An aspartate sat on a helix among tyrosines and leucines, a negative charge in an otherwise largely hydrophobic stretch of the target, a DUF177 domain-containing protein from Bacteroidales. A 67-residue minibinder was designed against this site. All structures and effects on binding described here were computed, and none was measured.

Target sequence: MGKFTAFKVQLASLPDGHHEQDFEITTEFFKNMENTDIISSDVKVHLDLVKKNDTYDCRFHCKGMLQIPCDRCLDPLDHEVDTEYHVIVKYGENYDDGADNLLVIPYSNSYLNVAYILYDTILLTIPLRHVHPMGKCNRAMAAVLSRHKGGGDEETEEALDDVDAEIESGSED

Starting binder: PEDLRRYPEQYINIVRSMGHGEEYEEPNSADLEAAIARGDRPAVLAIIARKLRQFHRKYFGPDPLDQ

Predicted structure:
Amino acid sequence: MGKFTAFKVQLASLPDGHHEQDFEITTEFFKNMENTDIISSDVKVHLDLVKKNDTYDCRFHCKGMLQIPCDRCLDPLDHEVDTEYHVIVKYGENYDDGADNLLVIPYSNSYLNVAYILYDTILLTIPLRHVHPMGKCNRAMAAVLSRHKGGGDEETEEALDDVDAEIESGSED
Amino acid sequence: PEDLRRYPEQYINIVRSMGHGEEYEEPNSADLEAAIARGDRPAVLAIIARKLRQFHRKYFGPDPLDQ
């Protein structure tokens, strides 16, 4: 069953020159990858492929939006994807990916499935800590800090004496 | 300005998302550390992408999505 059939890029049969192919990275794509961190996805990918002899210069441009959980409030956070990935693909006797920016695939492969390449490229755009911009997190957290002096001015008057304790009591990493 | 030291940890996060988090290989290597130190973002991304491809091949085989 080919959940990733749309991500096949034909290589050997292409004439030399420029070729293009489009992909869609949807919420179902991440479900099929068994990823549980991505809430939703609408990312378009455009491949520019330049073939010269047995060398394929591949440039993927990924543009769109993800929704991911905010690390501070857990509500959905919009994450813009606009990134390019460049890889040179060559045919050779054996699979070899020991060099930067170069992927060698065996002559027995008529195509390359790029689904993992795109998955990794998109996930690499997500920062390690991803939170709403200051003041745009769930206002319930901001209101809790105000009402309870959550280690700050409302709670710490009695129990906490600096902002660090307030921050720690207000959220978990 | 992007902190290139994030990418080794992002490698770990990505491999963990695929159900092999306890069996990941540390991404550290001399070439990766050198690329980070000189601020060479394209080199860092290329090295990390290579390590991710090696991980996929190790756990899913050379053509896992076409099985």

That aspartate was the target's Asp120. The binder's first helix lay along target residues Leu123 to Leu128. Its third helix faced Asp120, Tyr85 and an acidic loop bearing Asp97 and Asp100, and its tail reached Phe4 and Tyr116. Each design was made from the working design, the best so far, and compared with it.

## Design 1

According to the prediction, R50L+R53F made the binder far worse at holding the target. Binder Arg50 had formed a salt bridge with target Asp100, and Arg53 a hydrogen bond with Tyr85. Their hydrophobic replacements settled against the target around Leu103, and the binder shifted. The new packing apparently could not replace the polar anchors.

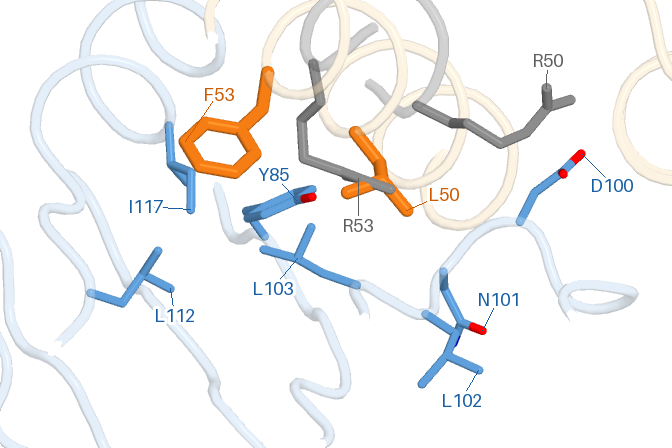
R50L+R53F near target Tyr85, Asp100 and Leu103, with old side chains gray, new ones orange and target residues blue. The close-ups each come from a single predicted structure, whose polar contacts are dashed; the description keeps to bonds found in a majority of the models.

## Design 2

After Y7H+Q10F, predicted affinity was much lower. Binder Tyr7 had only grazed target Leu124, whereas Gln10 had hydrogen-bonded to the backbone of Leu123 and Ile126. Phenylalanine cannot make those bonds and may have been too bulky, but no reliable pose emerged to show which change mattered.

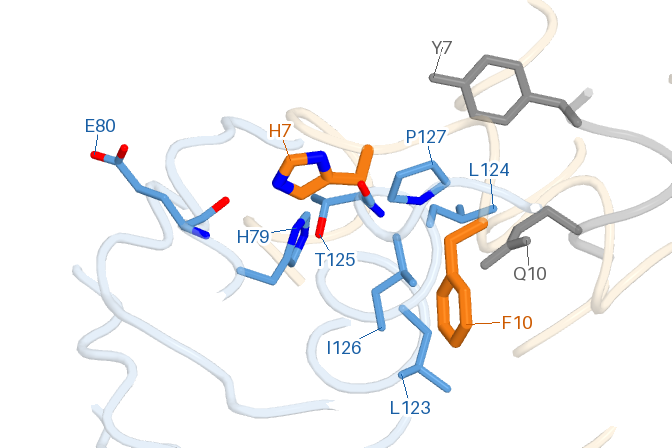
Y7H+Q10F laid onto the earlier pose, near target Leu123, Leu124 and Ile126.

## Design 3

The predicted affinity conferred by E9R+N13R+H56R exceeded that of the starting binder. Binder Asn13 had scarcely reached target Leu128, but Arg13 lay against it and hydrogen-bonded to the backbone of Ile126 and Pro127. Binder Arg56 turned the histidine's hydrogen bond with target Asp120 into a salt bridge, while Arg9 rested on Leu128 as the glutamate had.

Arginine's reach and positive charge plausibly suited both exposed carbonyls and an acidic side chain, though no single change could be credited. Binder Ser17 and Met18 lost their contacts with target Tyr119. This became the working design.

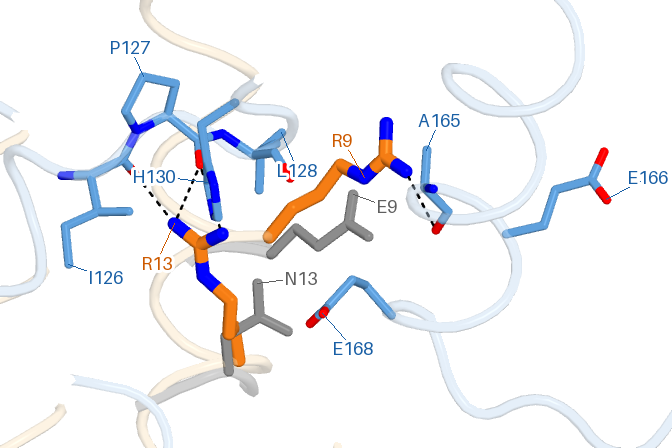
E9R and N13R near target Ile126, Pro127 and Leu128.

## Design 4

Checked in silico, Q10L+P42D+F55Y looked like a wash and was not kept. Binder Leu10 gave up the glutamine's backbone hydrogen bonds but still lay against target Leu124 and Leu128, suggesting that packing could suffice here. Binder positions 42 and 55 made no lasting contact before or after.

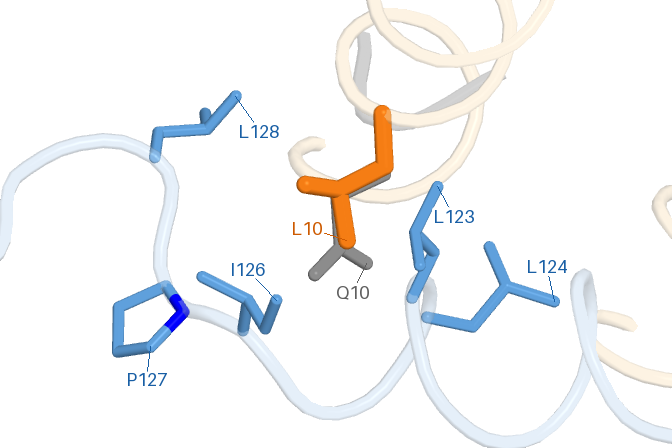
Q10L near target Leu124, Ile126 and Leu128.

## Design 5

Q54Y+R56K was predicted to weaken the binder's hold greatly. Binder Gln54 had hydrogen-bonded to the backbone of target Asp97, and Arg56 had paired with Asp120 while lying on Tyr116. Lysine keeps the charge but lacks arginine's flat, branched tip. That or the bulk of Tyr54 may have mattered, but the variant could not be placed with confidence.

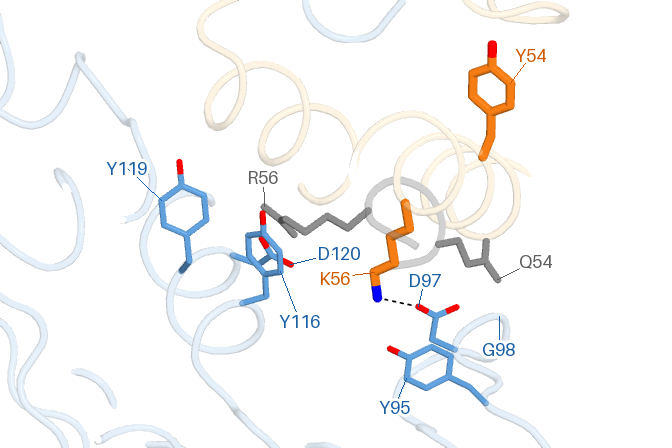
Q54Y+R56K near target Asp97, Tyr116 and Asp120.

## Design 6

After R53Y+Q54E, computed affinity was lower. In the working design, binder Arg53 linked target Tyr85 and Asp97 through a hydrogen bond and a salt bridge. Tyr53 instead leaned on target Leu103, Glu54 lost the glutamine's bond to the Asp97 backbone, and the binder moved. Removing a positive charge and adding a negative one probably suited the acidic loop poorly.

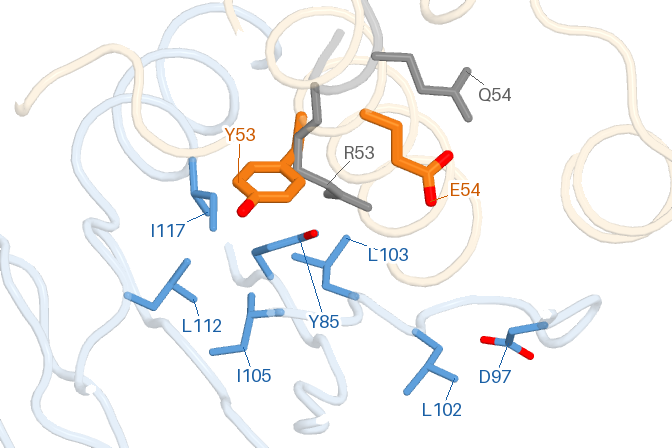
R53Y+Q54E near target Tyr85, Asp97 and Leu103.

## Design 7

The modelled affinity of R13K+L52F+R53F trailed far behind that of the working design. The changes removed the binder arginines bonded to the target's Ile126 and Pro127 backbone and to Tyr85 and Asp97, and put a ring where Leu52 had met Asp120. Disturbing both helices may have been too much, although there was no dependable pose to inspect.

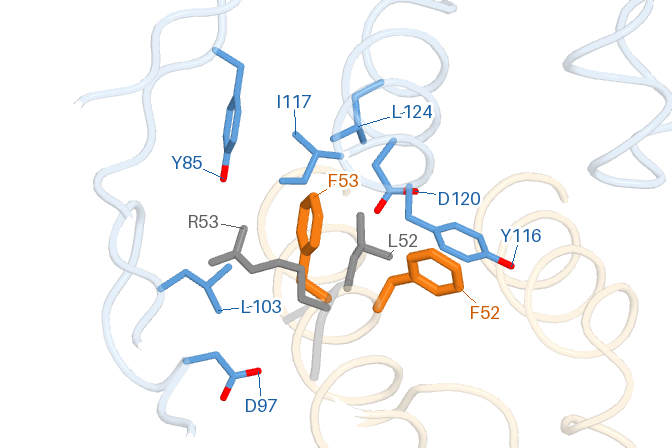
L52F and R53F near target Tyr85, Asp97 and Asp120.

## Design 8

In silico, I12V+I48Q+R53E looked like a major downgrade. Binder Ile12 had made no regular contact, but Ile48 had covered target Leu124, and Arg53 had paired with Asp97. A polar group against the leucine and an acid facing the aspartate were both likely liabilities. The pose was too uncertain to confirm either.

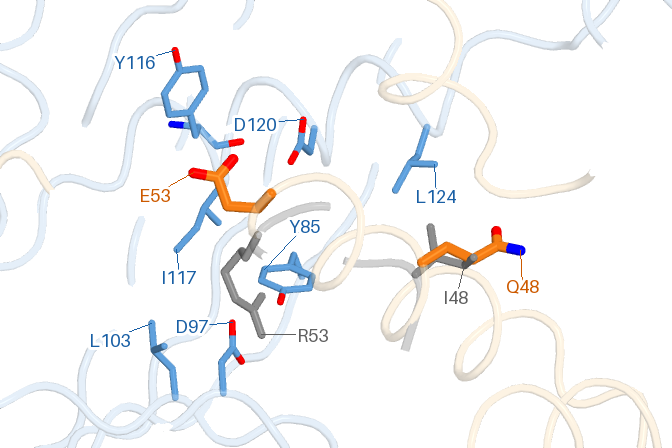
I48Q and R53E laid onto the earlier pose, near target Tyr85, Asp97 and Leu124.

## Design 9

According to the prediction, R13G+R57D left the binder much less able to hold the target. Binder Gly13 had no side chain to reach the target's Ile126 and Pro127 backbone, and Asp57 lost the arginine's contact with Tyr95. The binder shifted. Glycine may also have loosened the first helix, while the aspartate added negative charge near the acidic loop.

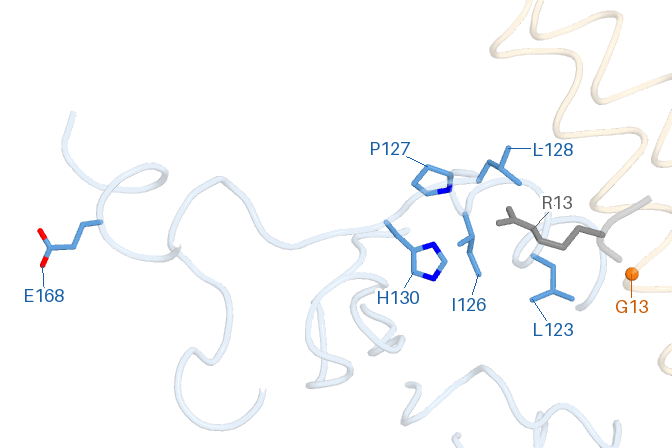
R13G near target Ile126, Pro127 and Leu128.

## Design 10

After R6Y+L65R, predicted affinity fell sharply. Binder Tyr6 gained packing on target Pro127 and Leu128, but nearby Gln10 and Arg13 lost backbone bonds to Leu124 and Ile126, respectively. In the tail, Leu65 had nestled among target Phe4, Asn113, Ala115 and Tyr116, whereas Arg65 met only Phe4. A long, charged side chain seemed a poor match for that mostly nonpolar patch.

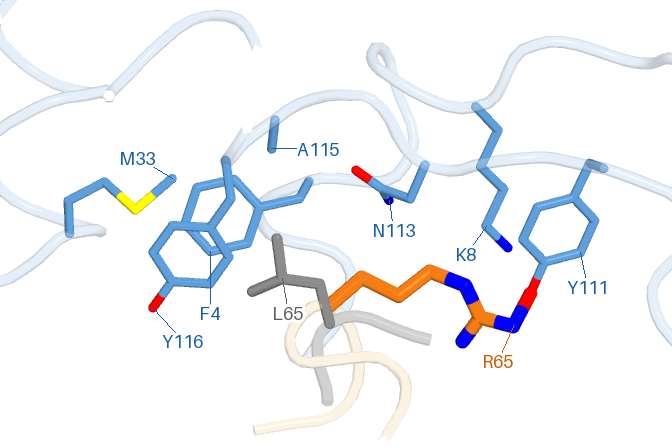
L65R near target Phe4, Asn113, Ala115 and Tyr116.

## Design 11

The computed affinity conferred by R9F+L52N fell well short of the working design's. Binder Phe9 stayed on target Leu128, and Asn52 added a hydrogen bond to Asp120 that leucine could not make. However, binder Gln10 lost its bond to the Leu124 backbone and Arg13 its packing on Ile126. Asparagine, a poor helix former, may have unsettled the fit.

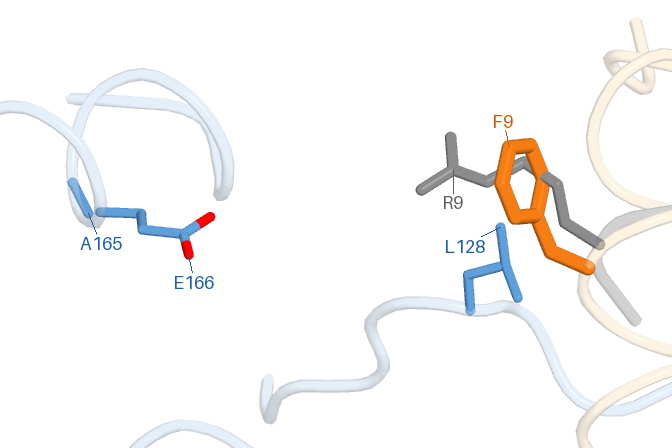
R9F near target Leu128.

## Design 12

Checked in silico, P8A+R9Q+S17Q looked like a downgrade. Binder position 8 remained out of contact, Gln9 lay on target Leu128 as the arginine had, and Gln17 traded the serine's faint touch on Tyr119 for a hydrogen bond to target Asp37. These contacts did not explain the result.

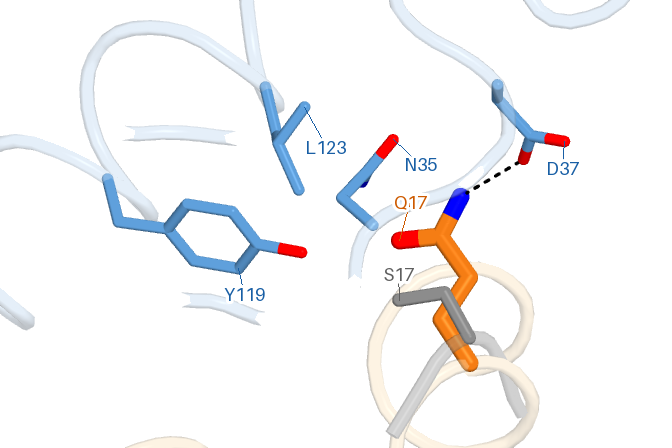
S17Q near target Asp37 and Tyr119.

## Design 13

R13H+R16E+R57Q was predicted to make the binder far worse at holding the target. Binder His13 made none of the arginine's backbone bonds and only brushed target Leu128. Gln57 no longer reached Tyr95, and position 16 stayed clear of the target. Shorter side chains and the loss of positive charge could both have contributed.

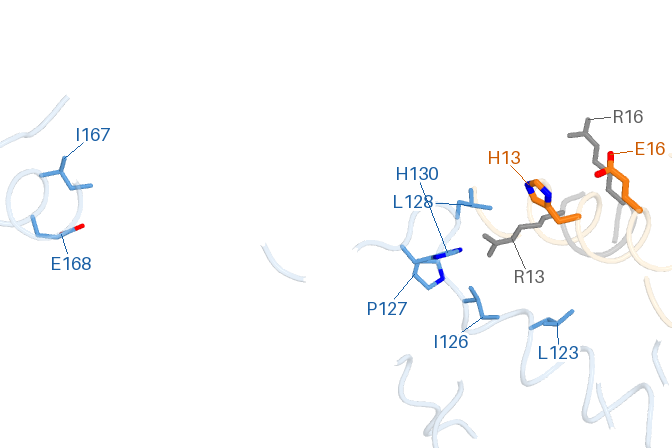
R13H and R16E near target Ile126, Pro127 and Leu128.

## Design 14

After A49H+L65A, predicted affinity was higher. Binder Ala49 had touched only target Tyr85, while His49 also reached Asp120, Thr121 and Leu124. Its polar ring plausibly filled spare room between polar and hydrophobic neighbors. In the tail, Ala65 lost the leucine's contact with target Ala115 but kept Phe4, Asn113 and Tyr116. Neither change was tested alone, and both were carried forward as the new working design.

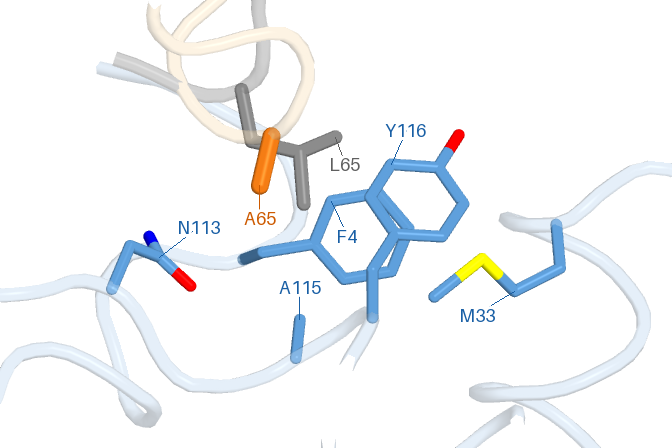
L65A near target Phe4, Asn113 and Tyr116.

## Design 15

The modelled affinity of Q10L+D63N roughly equaled that of the working design, which stayed in place. Binder Leu10 again kept the packing on target Leu124 and Leu128 without the glutamine's hydrogen bonds. Asn63, like the aspartate before it, lay at the fringe of target Asn109, so its charge seemed to matter little.

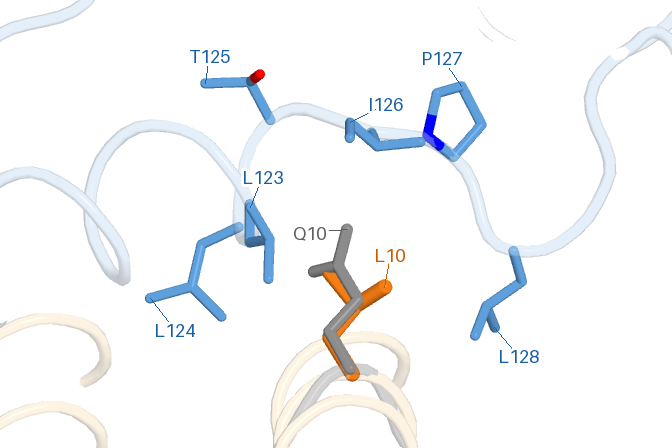
Q10L near target Leu124, Ile126 and Leu128.

## Design 16

In silico, A46Y+H49E looked like a large step down. Binder Tyr46 added target Tyr85 to the alanine's contact with Asn101. Glu49 kept the histidine's neighbors and hydrogen-bonded to Thr121, but brought a negative charge close to Asp120. The binder shifted, and its Gln10 and Arg13 lost backbone bonds. Repulsion, the tyrosine's bulk or both were likely responsible.

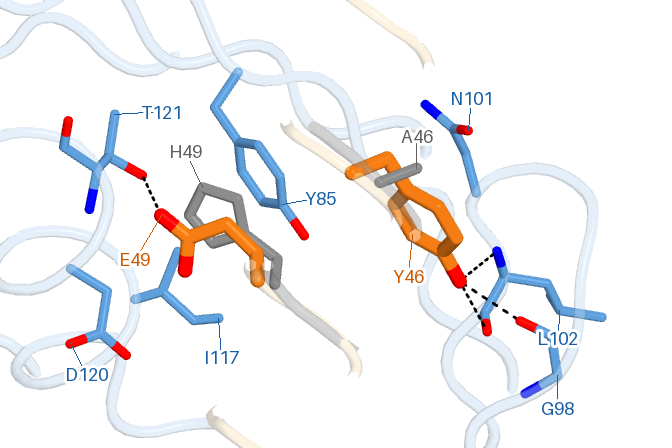
A46Y+H49E near target Tyr85, Asn101, Asp120 and Thr121.

## Design 17

According to the prediction, I14V+R56Y+A65R weakened the binder's hold. Binder Val14 kept target Leu123 but lost the isoleucine's contact with Leu124. Tyr56 reduced the salt bridge with Asp120 to a hydrogen bond, and Arg65 left the alanine's patch, only skimming target Asn113. Any of these losses could have contributed.

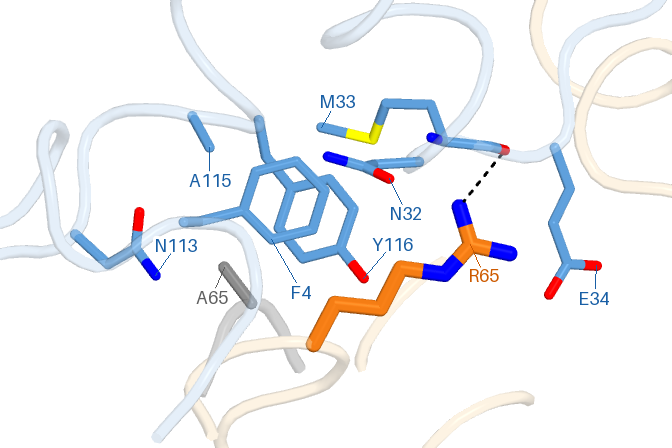
A65R near target Phe4, Asn113 and Tyr116.

## Design 18

After L52K+R57Y, computed affinity was far lower. Binder Lys52 formed a salt bridge with target Asp120, which the leucine had simply rested against, and Tyr57 preserved the contact with Tyr95. Yet binder Gln10 and Arg13 lost backbone bonds to Leu123, Leu124 and Ile126. The new ion pair apparently did not make up for the disturbance to the first helix.

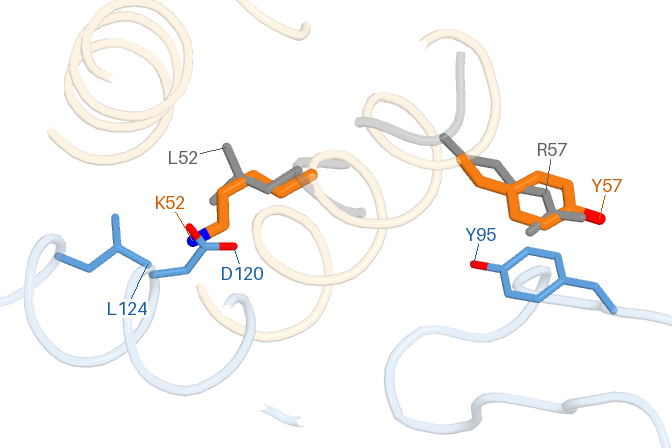
L52K+R57Y near target Tyr95, Asp120 and Leu124.

## Design 19

The predicted affinity conferred by R9K+R50Q+D66R was about level with the working design's, and the changes were not kept. Binder Lys9 stayed on target Leu128. Gln50 exchanged the Asp100 salt bridge for hydrogen bonds to the backbone of Asp97 and Gly98, while Arg66 lost the aspartate's bonds to Tyr111 and Asn113. Binder Asp31 also no longer sat near the like charge of Asp100, so gains and losses may have cancelled.

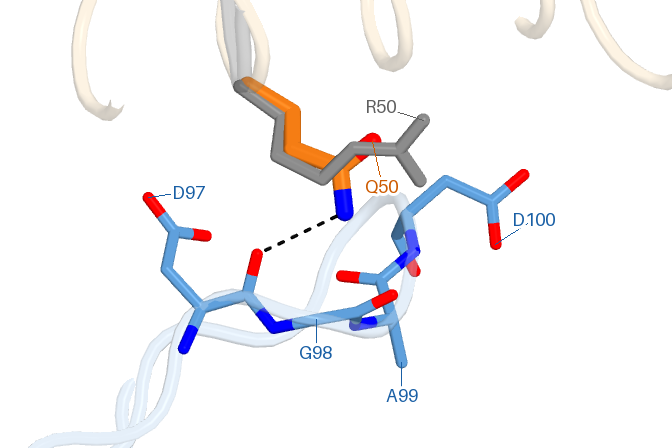
R50Q near target Asp97, Gly98 and Asp100.

## The resulting binder

The best overall was design 14, carrying E9R+N13R+A49H+H56R+L65A. It was predicted to bind far better than the starting binder, with a confidently modelled interface.

Final binder: PEDLRRYPRQYIRIVRSMGHGEEYEEPNSADLEAAIARGDRPAVLAIIHRKLRQFRRKYFGPDPADQ

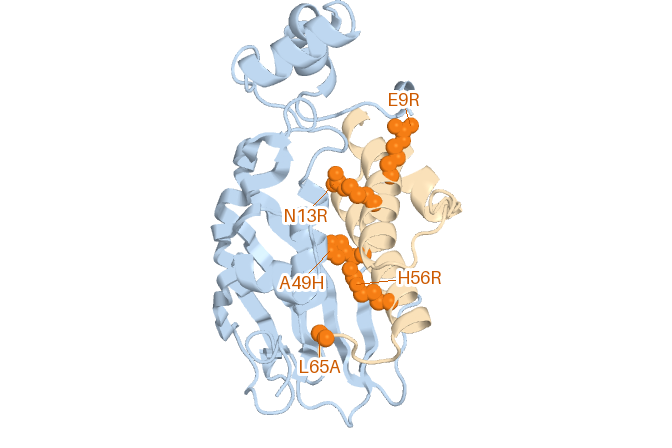
The final complex, with the target pale blue, the binder pale orange and side chains that differ from the start as orange spheres.

## What the target wanted

Because changes came in groups, each preference is an inference. The predictions favored arginine at binder position 13, bonding to the target backbone around Ile126, at 53 against Tyr85 and Asp97, at 56 against Asp120, and at 57 against Tyr95. Every design that replaced one of these arginines fared worse, even with lysine at 13 or 56.

Around the target's Leu123, Leu124 and Asp120, they favored close packing from binder Ile14, Ile48, His49 and Leu52. Binder position 10 accepted glutamine or leucine, and position 50 accepted arginine or glutamine, both able to bond to the acidic loop. At binder position 65, a nonpolar residue as small as alanine suited the patch by target Phe4 and Tyr116.

The predictions argued against acids facing target Asp97 or Asp120, aromatic rings at binder position 53, and arginine at 65. Polar replacements for binder Leu52 also fared badly despite bonding to Asp120. New contacts brought no predicted gain when the first helix lost part of its grip on the target backbone.